Designing a minibinder against (S)-2-haloacid dehalogenase

The surface in question, on (S)-2-haloacid dehalogenase from Bacillaceae, is a helical face of nonpolar and charged side chains with loops alongside. A 67-residue minibinder covers it with three helices. All structures and binding effects here are inferred by computation, and none has been measured.

The target sequence is MDFYGTVVHEEEASLVEICHKIKAKSDTAASALEIGYDWMKEFNQLLSHSHGENFLKQRDLSATSLRNTLTKFKSNANEDELLELMFHHWKSPTIYNDAVEFFEKNNLPIFILSNVDHLDITEAINLLHLKVDGIITSEHVKAYKPHQDMFEYALNQNGFSPEEVLHVGDSLTSDVSGANQVGINSVWLNRSNKPLSGDSKPDYIINNLNELLDLPVLVKI

The starting binder is MFLYKFFKKLLLEQLGDDDNEEEFDEYFFEKYPRKSKKHKLNEDDDLDIMMDIILEFKEKYKDNLKR

The predicted pose of the binder on its target:
């Protein structure tokens, strides 16, 4: 099961605030939108090389991309202050209401599979008092979803075949395509009512986590 | 997807009118499947497709204000 965007809200509000703080401390003509685009492009370039011996954990990707963005826009914004906005969200996110109900009603094992640093998600799970049967992170595997190593690690660590598990996430790329490439049954959590796009072929489509309880497939999620 | 929510929030703040959220959502979800069909899904392609659509919507919004 994915975590950020699936069980808990993502950090988009924190990222928006960071973009405004960068602009406020710069003489750039660039908008907060243009700063945000450049920053995410920098982050994605670093991410694309982040596996195996070249792996960078999420905090390091964020720090390096943010520093490069501050330099590019000649911003005097405080890097540590900006990073703390993201770190605070990852450690103490807000849970979705349907996720609260799902965790109360669910009787199947839950293994978290998340693109995040281990200490951040562990703190979040502890603060939310969530009962999970395992936590697998990009930091542990030294790869990010949709890289097959993430899904293969989850199967091998728990002794599961692909047919025995169901992977649930909100991303058509990281979760649906990632799970499908290793033969894991995928559930796309479409919270935003997005149309199905690209080559992604989810095995199931749901709009909230409580719909998992009604699926005809009994799997270890 | 947080990238969608992130860029939508920045765009709507730049336009100064949160009332355009539904109009933007309808525009985005009409355009994204057509554009993404030409590319394999990956993070770089998704970001560029999103920005393409955002910039098109921004120009459409400016044209409506001139009327």
């Amino acid at each position: 099961m994915d975590f950020y965007g699936t069980v808990v809200h993502e950090e988009e509000a924190s990222l928006v605030e960071i973009c405004h703080k960068i602009k406020a401390k710069s003489d750039t003509a660039a908008s907060a939108l243009e700063i945000g685009y450049d920053w995410m492009k920098e982050f994605n370039q670093l991410l694309s090389h982040s596996h195996g011996e070249n792996f960078l954990k999420q905090r390091d990707l964020s720090a390096t991309s943010l520093r490069n963005t501050l330099t590019k826009f000649k911003s005097n914004a405080n890097e540590d202050e900006l990073l703390e906005l993201m770190f605070h969200h990852w450690k103490s996110p807000t849970i979705y209401n349907d996720a609260v109900e799902f965790f109360e009603k669910n009787n199947l094992p839950i293994f978290i599979l998340s693109n995040v640093d281990h200490l951040d998600i562990t703190e979040a799970i502890n603060l939310l008092h969530l009962k999970v049967d395992g936590i697998i992170t990009s930091e542990h595997v030294k790869a990010y979803k949709p890289h097959q190593d993430m899904f293969e690690y989850a199967l091998n660590q728990n002794g599961f075949s692909p047919e025995e598990v169901l992977h649930v996430g909100d991303s058509l790329t990281s979760d649906v395509s990632g799970a499908n490439q290793v033969g894991i049954n995928s559930v796309w959590l479409n919270r935003s009512n997005k149309p199905l796009s690209g080559d992604s072929k989810p095995d199931y489509i749901i709009n909230n986590l409580n719909e998992l309880l009604d699926l005809p497939v009994l799997v270890k999620i | 997807m947080f990238l969608y929510k992130f860029f939508k929030k920045l765009l709507l703040e730049q336009l100064g009118d949160d009332d355009n959220e539904e109009e933007f959502d309808e525009y985005f979800f009409e355009k994204y499947p057509r554009k993404s069909k030409k590319h394999k899904l990956n993070e770089d392609d998704d970001l560029d497709i999103m920005m393409d659509i955002i910039l098109e919507f921004k120009e459409k919004y400016k044209d409506n204000l001139k009327r």

The binder's first helix lies across target L15, V16, L33 and M40, its second follows the loop from target K194 to G198, and its third meets target Y37 and K41. Mutations always refer to the binder, and each variant is built on and compared with the best design so far.

1. What do M1I, L3Y and L10F do at the binder's N-terminal end? Predicted affinity decreases sharply. Originally, binder L3 rests on target M40, and binder L10 sits among target V16, C19, A32 and L33. Aromatic rings may crowd these sites, but the variant cannot be placed reliably on the target, so the cause is uncertain.

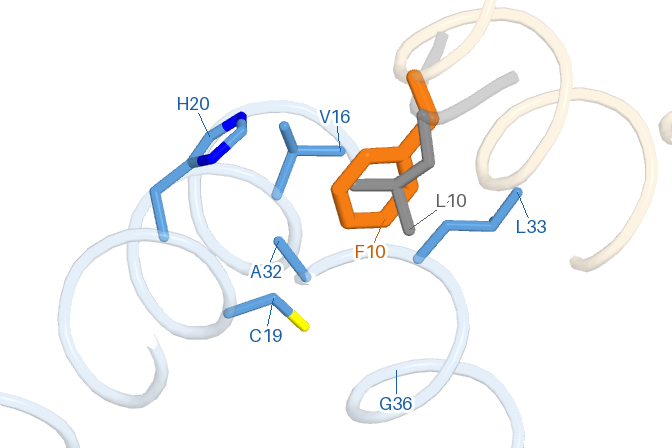
L10F is shown near target V16, C19, A32 and L33, with the old side chain gray, the new one orange and target residues blue. Here and below, any dashes link polar atoms that lie close in one sampled model; some don't hold up in repeat predictions, and the text doesn't count them.

2. How does the first helix respond to K9R, L10A and L11A? They are expected to hurt binding greatly. No dependable binding arrangement emerges. Binder K9 normally meets target V16 and binder L11 only grazes target L33, so the likeliest problem is alanine leaving the nonpolar site at position 10 underfilled.

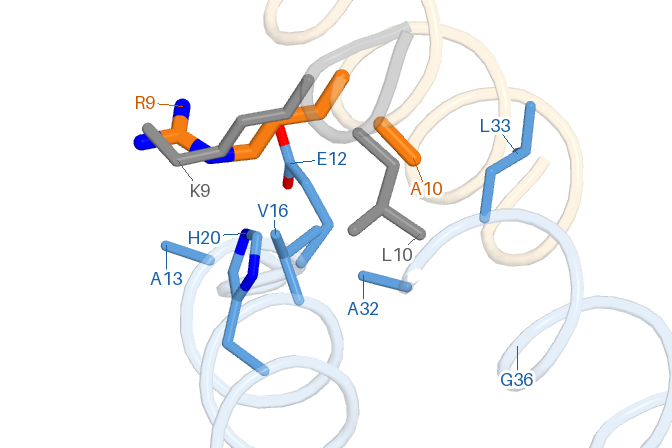
L10A and K9R are shown with target E12, V16, A32 and L33.

3. What about K9F and L11V, with F29M in the second helix? Predicted affinity decreases. Binder F9 keeps target V16 and adds E12, V11 still brushes target L33, and M29 retains target K194 and P195. These contacts do not explain the decline.

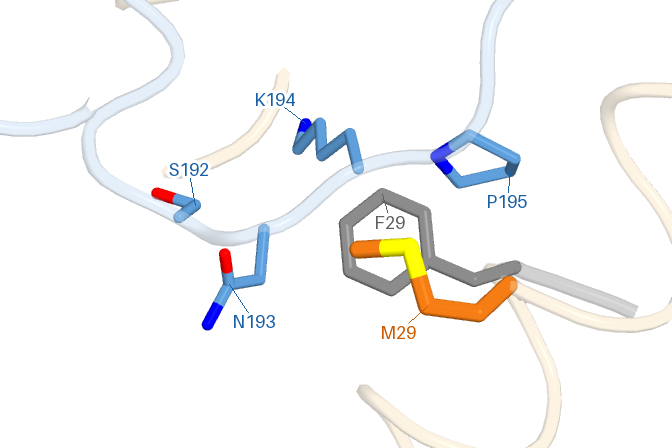
F29M is shown beside target K194 and P195.

4. Where do Q14E, S36T and K38G take the design? They are expected to enhance affinity, and all three are carried forward. Binder E14 remains marginal to target S31 and L33, while T36 preserves serine's hydrogen bond to the backbone of target G198. Binder G38 lightly touches target D199, where lysine had no lasting contact. Glycine may let the loop settle closer, though no mutation is tested alone.

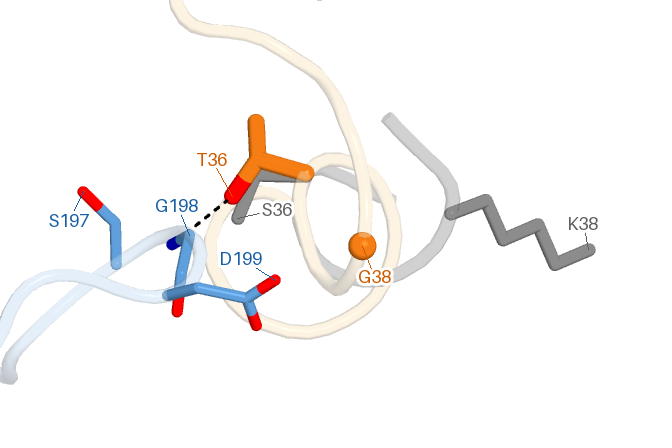
S36T and K38G are shown with target S197, G198 and D199.

5. What follows from F6M, L41K and K58P? Predicted affinity falls steeply. Binder M6 keeps target L15, G36 and M40 but loses V16 and C19, and lysine at binder position 41 gives up leucine's contact with target T173. Position 58 is off the interface, but proline lacks a backbone hydrogen-bond donor and could disrupt the third helix. The blame cannot be assigned to one mutation.

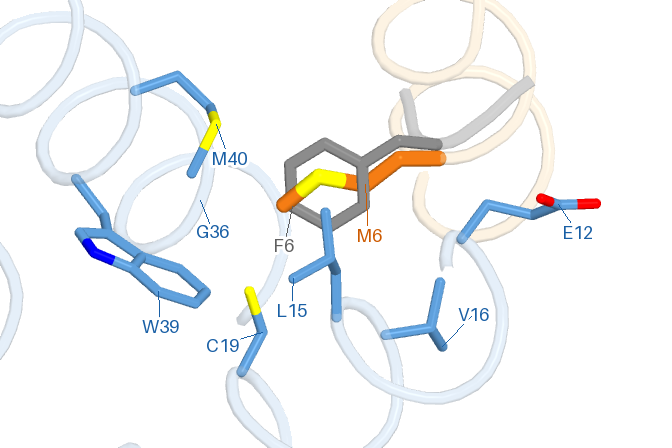
F6M is shown among target L15, V16, C19, G36 and M40.

6. How much do the peripheral mutations E14Q, D44S and I54N matter? They are expected to reduce affinity. Binder Q14 stays near target S31 and L33, but position 44 loses its faint contacts with target K41 and N44, and position 54 leaves target L33. The salt bridge from binder D48 to target K41 also disappears. Replacing a nonpolar isoleucine with asparagine may unsettle the third helix.

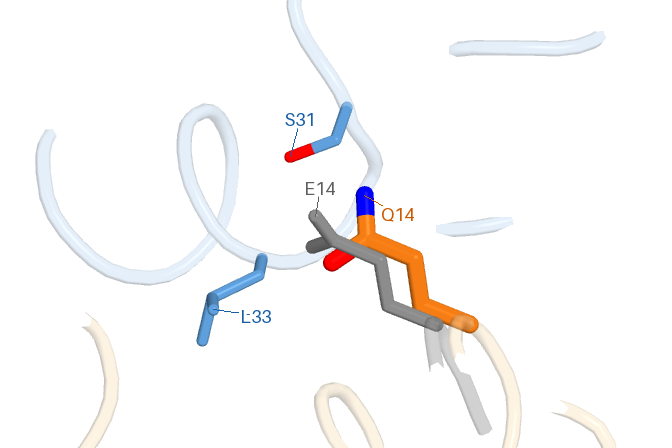
E14Q is shown next to target S31 and L33.

7. What happens with F2Y, K5H and the charge reversal D48R? Predicted affinity is essentially unchanged, and the variant is not kept. Binder Y2 retains target E10 and L15 but loses E12, which H5 still contacts. Binder R48 forfeits aspartate's hydrogen bond to target Y37 and salt bridge with target K41, suggesting that these bonds are dispensable or their loss is offset.

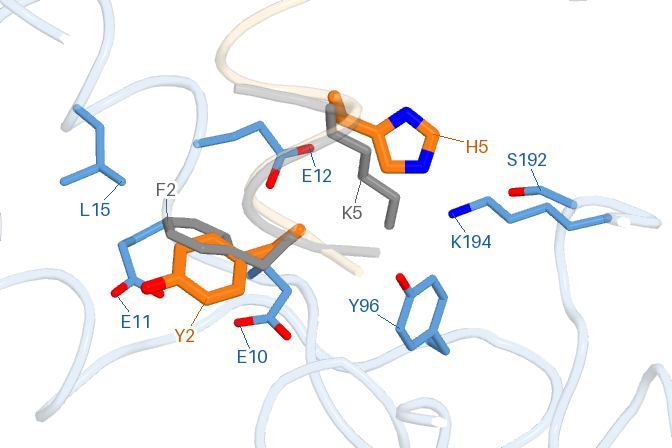
F2Y and K5H are shown with target E10, E12 and L15.

8. What is the effect of F7W, L10F and E13M along the first helix? They are expected to reduce affinity substantially. Binder W7 keeps its neighbors, F10 additionally reaches target H20, and M13 trades a hydrogen bond to H20 for contact with target V16. Meanwhile, binder F6 loses target G36 and M40. As in variant 1, a ring at position 10 may be too bulky, here perhaps displacing the helix.

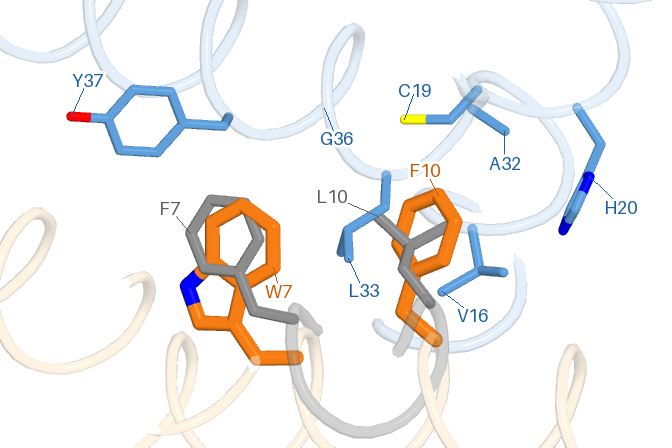
L10F and F7W are shown with target V16, H20, L33 and Y37.

9. And E13D, P33V and K37A? Predicted affinity increases, making this the best design so far. The shorter binder D13 keeps the hydrogen bond to target H20 and now also lies against that residue. Binder V33 meets target P195 as proline did, and position 37 still has no stable partner. Binder L11 gains firmer contact with target L33. A closer fit at H20 may contribute, as may removing a helical proline.

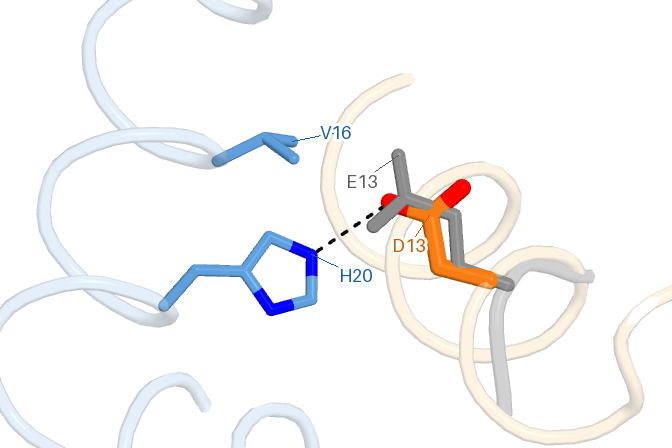
E13D is shown with target V16 and H20.

10. How does the design fare with F7W, E43Q and D48A? They are expected to make little difference, and are set aside. Binder W7 covers target L33, G36, Y37 and M40 just as phenylalanine does, so it is probably not the main problem in variant 8. Binder Q43 gains a hydrogen bond to target N44, while A48 loses the bonds to target Y37 and K41.

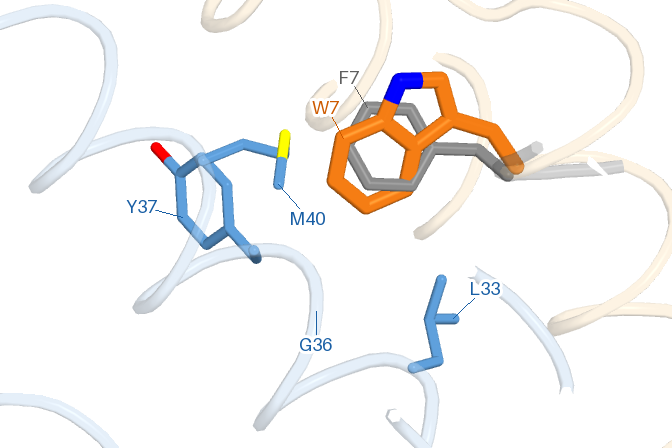
F7W is shown against target L33, G36, Y37 and M40.

11. What comes of K9R, F29I and L47M? Predicted affinity holds about level, so the best design so far stands. Binder R9 still meets target V16, and I29 keeps target P195 but loses K194. Flexible binder M47 retains target Y37, M40 and K41 and adds N44. The tolerance of K9R here points further toward the lost leucines in variant 2.

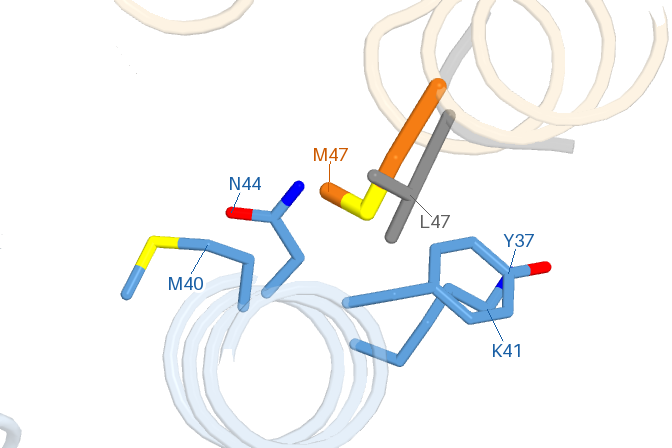
L47M is shown with target Y37, M40, K41 and N44.

12. What do K9Q, V33G and E43D change? They are expected neither to help nor to hurt appreciably, and are not retained. Binder Q9 stays on target V16, G33 loses target P195, and D43 settles against target N44, which glutamate only skimmed. Binder D44 gains a salt bridge with target K41, while binder K5 loses one with target E10. Gains and losses may cancel.

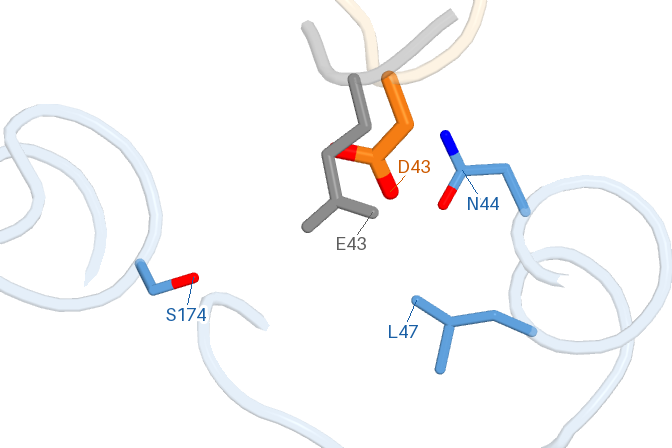
E43D is shown near target N44, L47 and S174.

13. What results from L10R, D13M and D46S? Predicted affinity decreases markedly. No trustworthy complex is modelled, so the explanation is tentative. Arginine brings a charge to leucine's nonpolar site, and methionine cannot reproduce aspartate's hydrogen bond to target H20. Binder D46 had only slight contact with target T173.

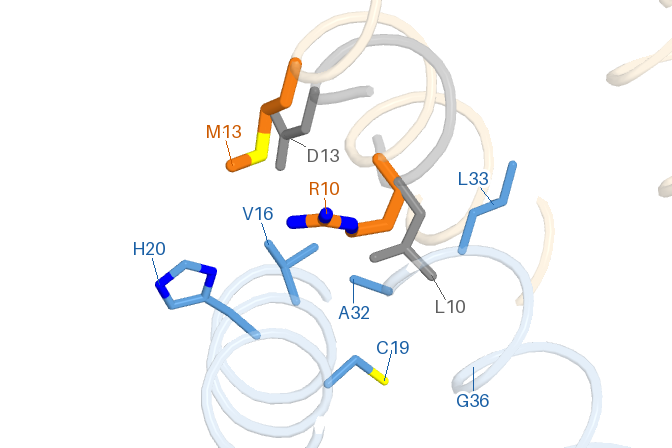
L10R and D13M are shown with target V16, C19, H20 and L33.

14. How do F2K, F6M and H39K work together? They are expected to help binding, and all are kept. Binder K2 retains phenylalanine's neighbors and adds a salt bridge with target E11 and a backbone-mediated hydrogen bond to target E10, a plausible match for this acidic patch. Binder M6 loses only target C19, and K39 preserves the backbone-to-backbone bond with target D199. New bonds also join binder E43 to target T173 and binder D44 to target K41. Since F6M appears here too, L41K and K58P become the stronger suspects in variant 5.

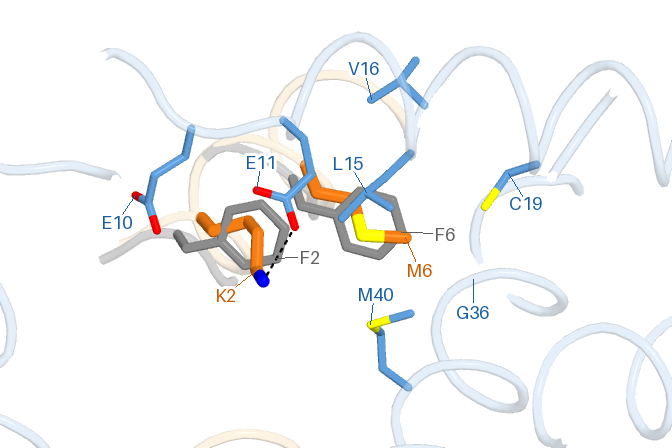
F6M and F2K are shown with target E10, E11, L15 and M40.

15. What happens on adding F7M, K39S and D44E? Predicted affinity stays about the same, and the variant is not adopted. Binder M7 keeps target L33 and Y37 but loses G36 and M40, and E44 gives up the salt bridge with target K41. Binder S39 still bonds to target D199, as befits an interaction between backbones.

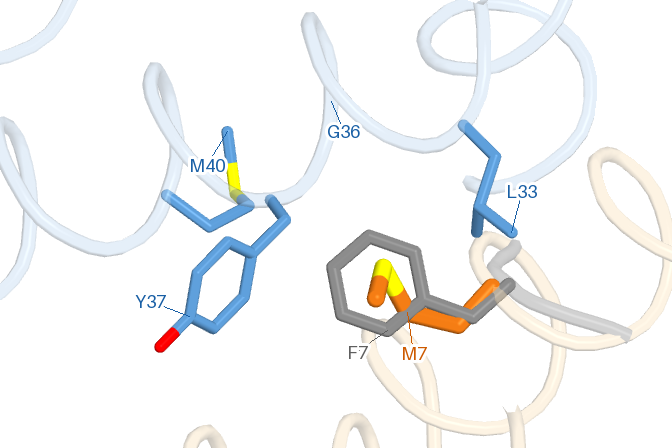
F7M is shown with target L33, G36, Y37 and M40.

The overall best is variant 14, with a confidently modelled interface and a predicted affinity far above that of the start. It carries F2K, F6M, E13D, Q14E, P33V, S36T, K37A, K38G and H39K.

Its sequence is MKLYKMFKKLLLDELGDDDNEEEFDEYFFEKYVRKTAGKKLNEDDDLDIMMDIILEFKEKYKDNLKR

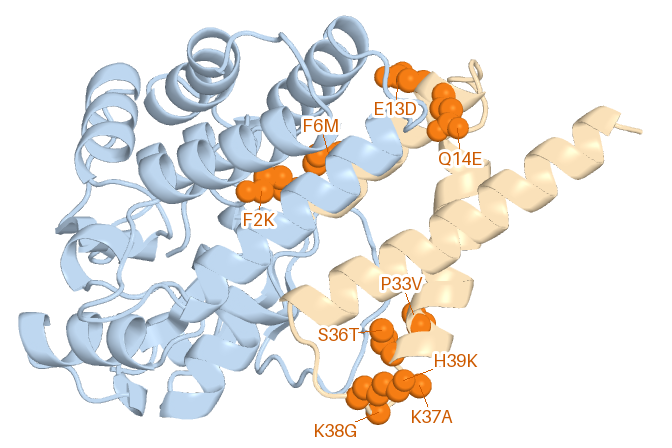
The final complex is shown with the target pale blue, the binder pale orange and side chains that differ from the start as orange spheres.

What does this target want from a binder? The predictions favor a nonpolar stripe on the first helix, with leucine at binder position 10, methionine or phenylalanine at 6, and an aromatic residue or methionine at 7. They favor polar partners at its ends: lysine at 2 for target E10 and E11, and aspartate at 13 for target H20. Beyond that helix, the best design uses nonpolar binder residues 29, 41, 47 and 51, a hydroxyl at 36 for target G198, and the backbone at 39 for target D199. The contacts of binder positions 33 and 48 appear more negotiable.

Above all, the predictions argue against replacing binder L10, since every variant with a smaller, aromatic or charged residue there fares far worse. Methionine at 13, lysine at 41, asparagine at 54 and proline at 58 also merit caution. Because mutations always come in groups, each of these preferences remains an inference.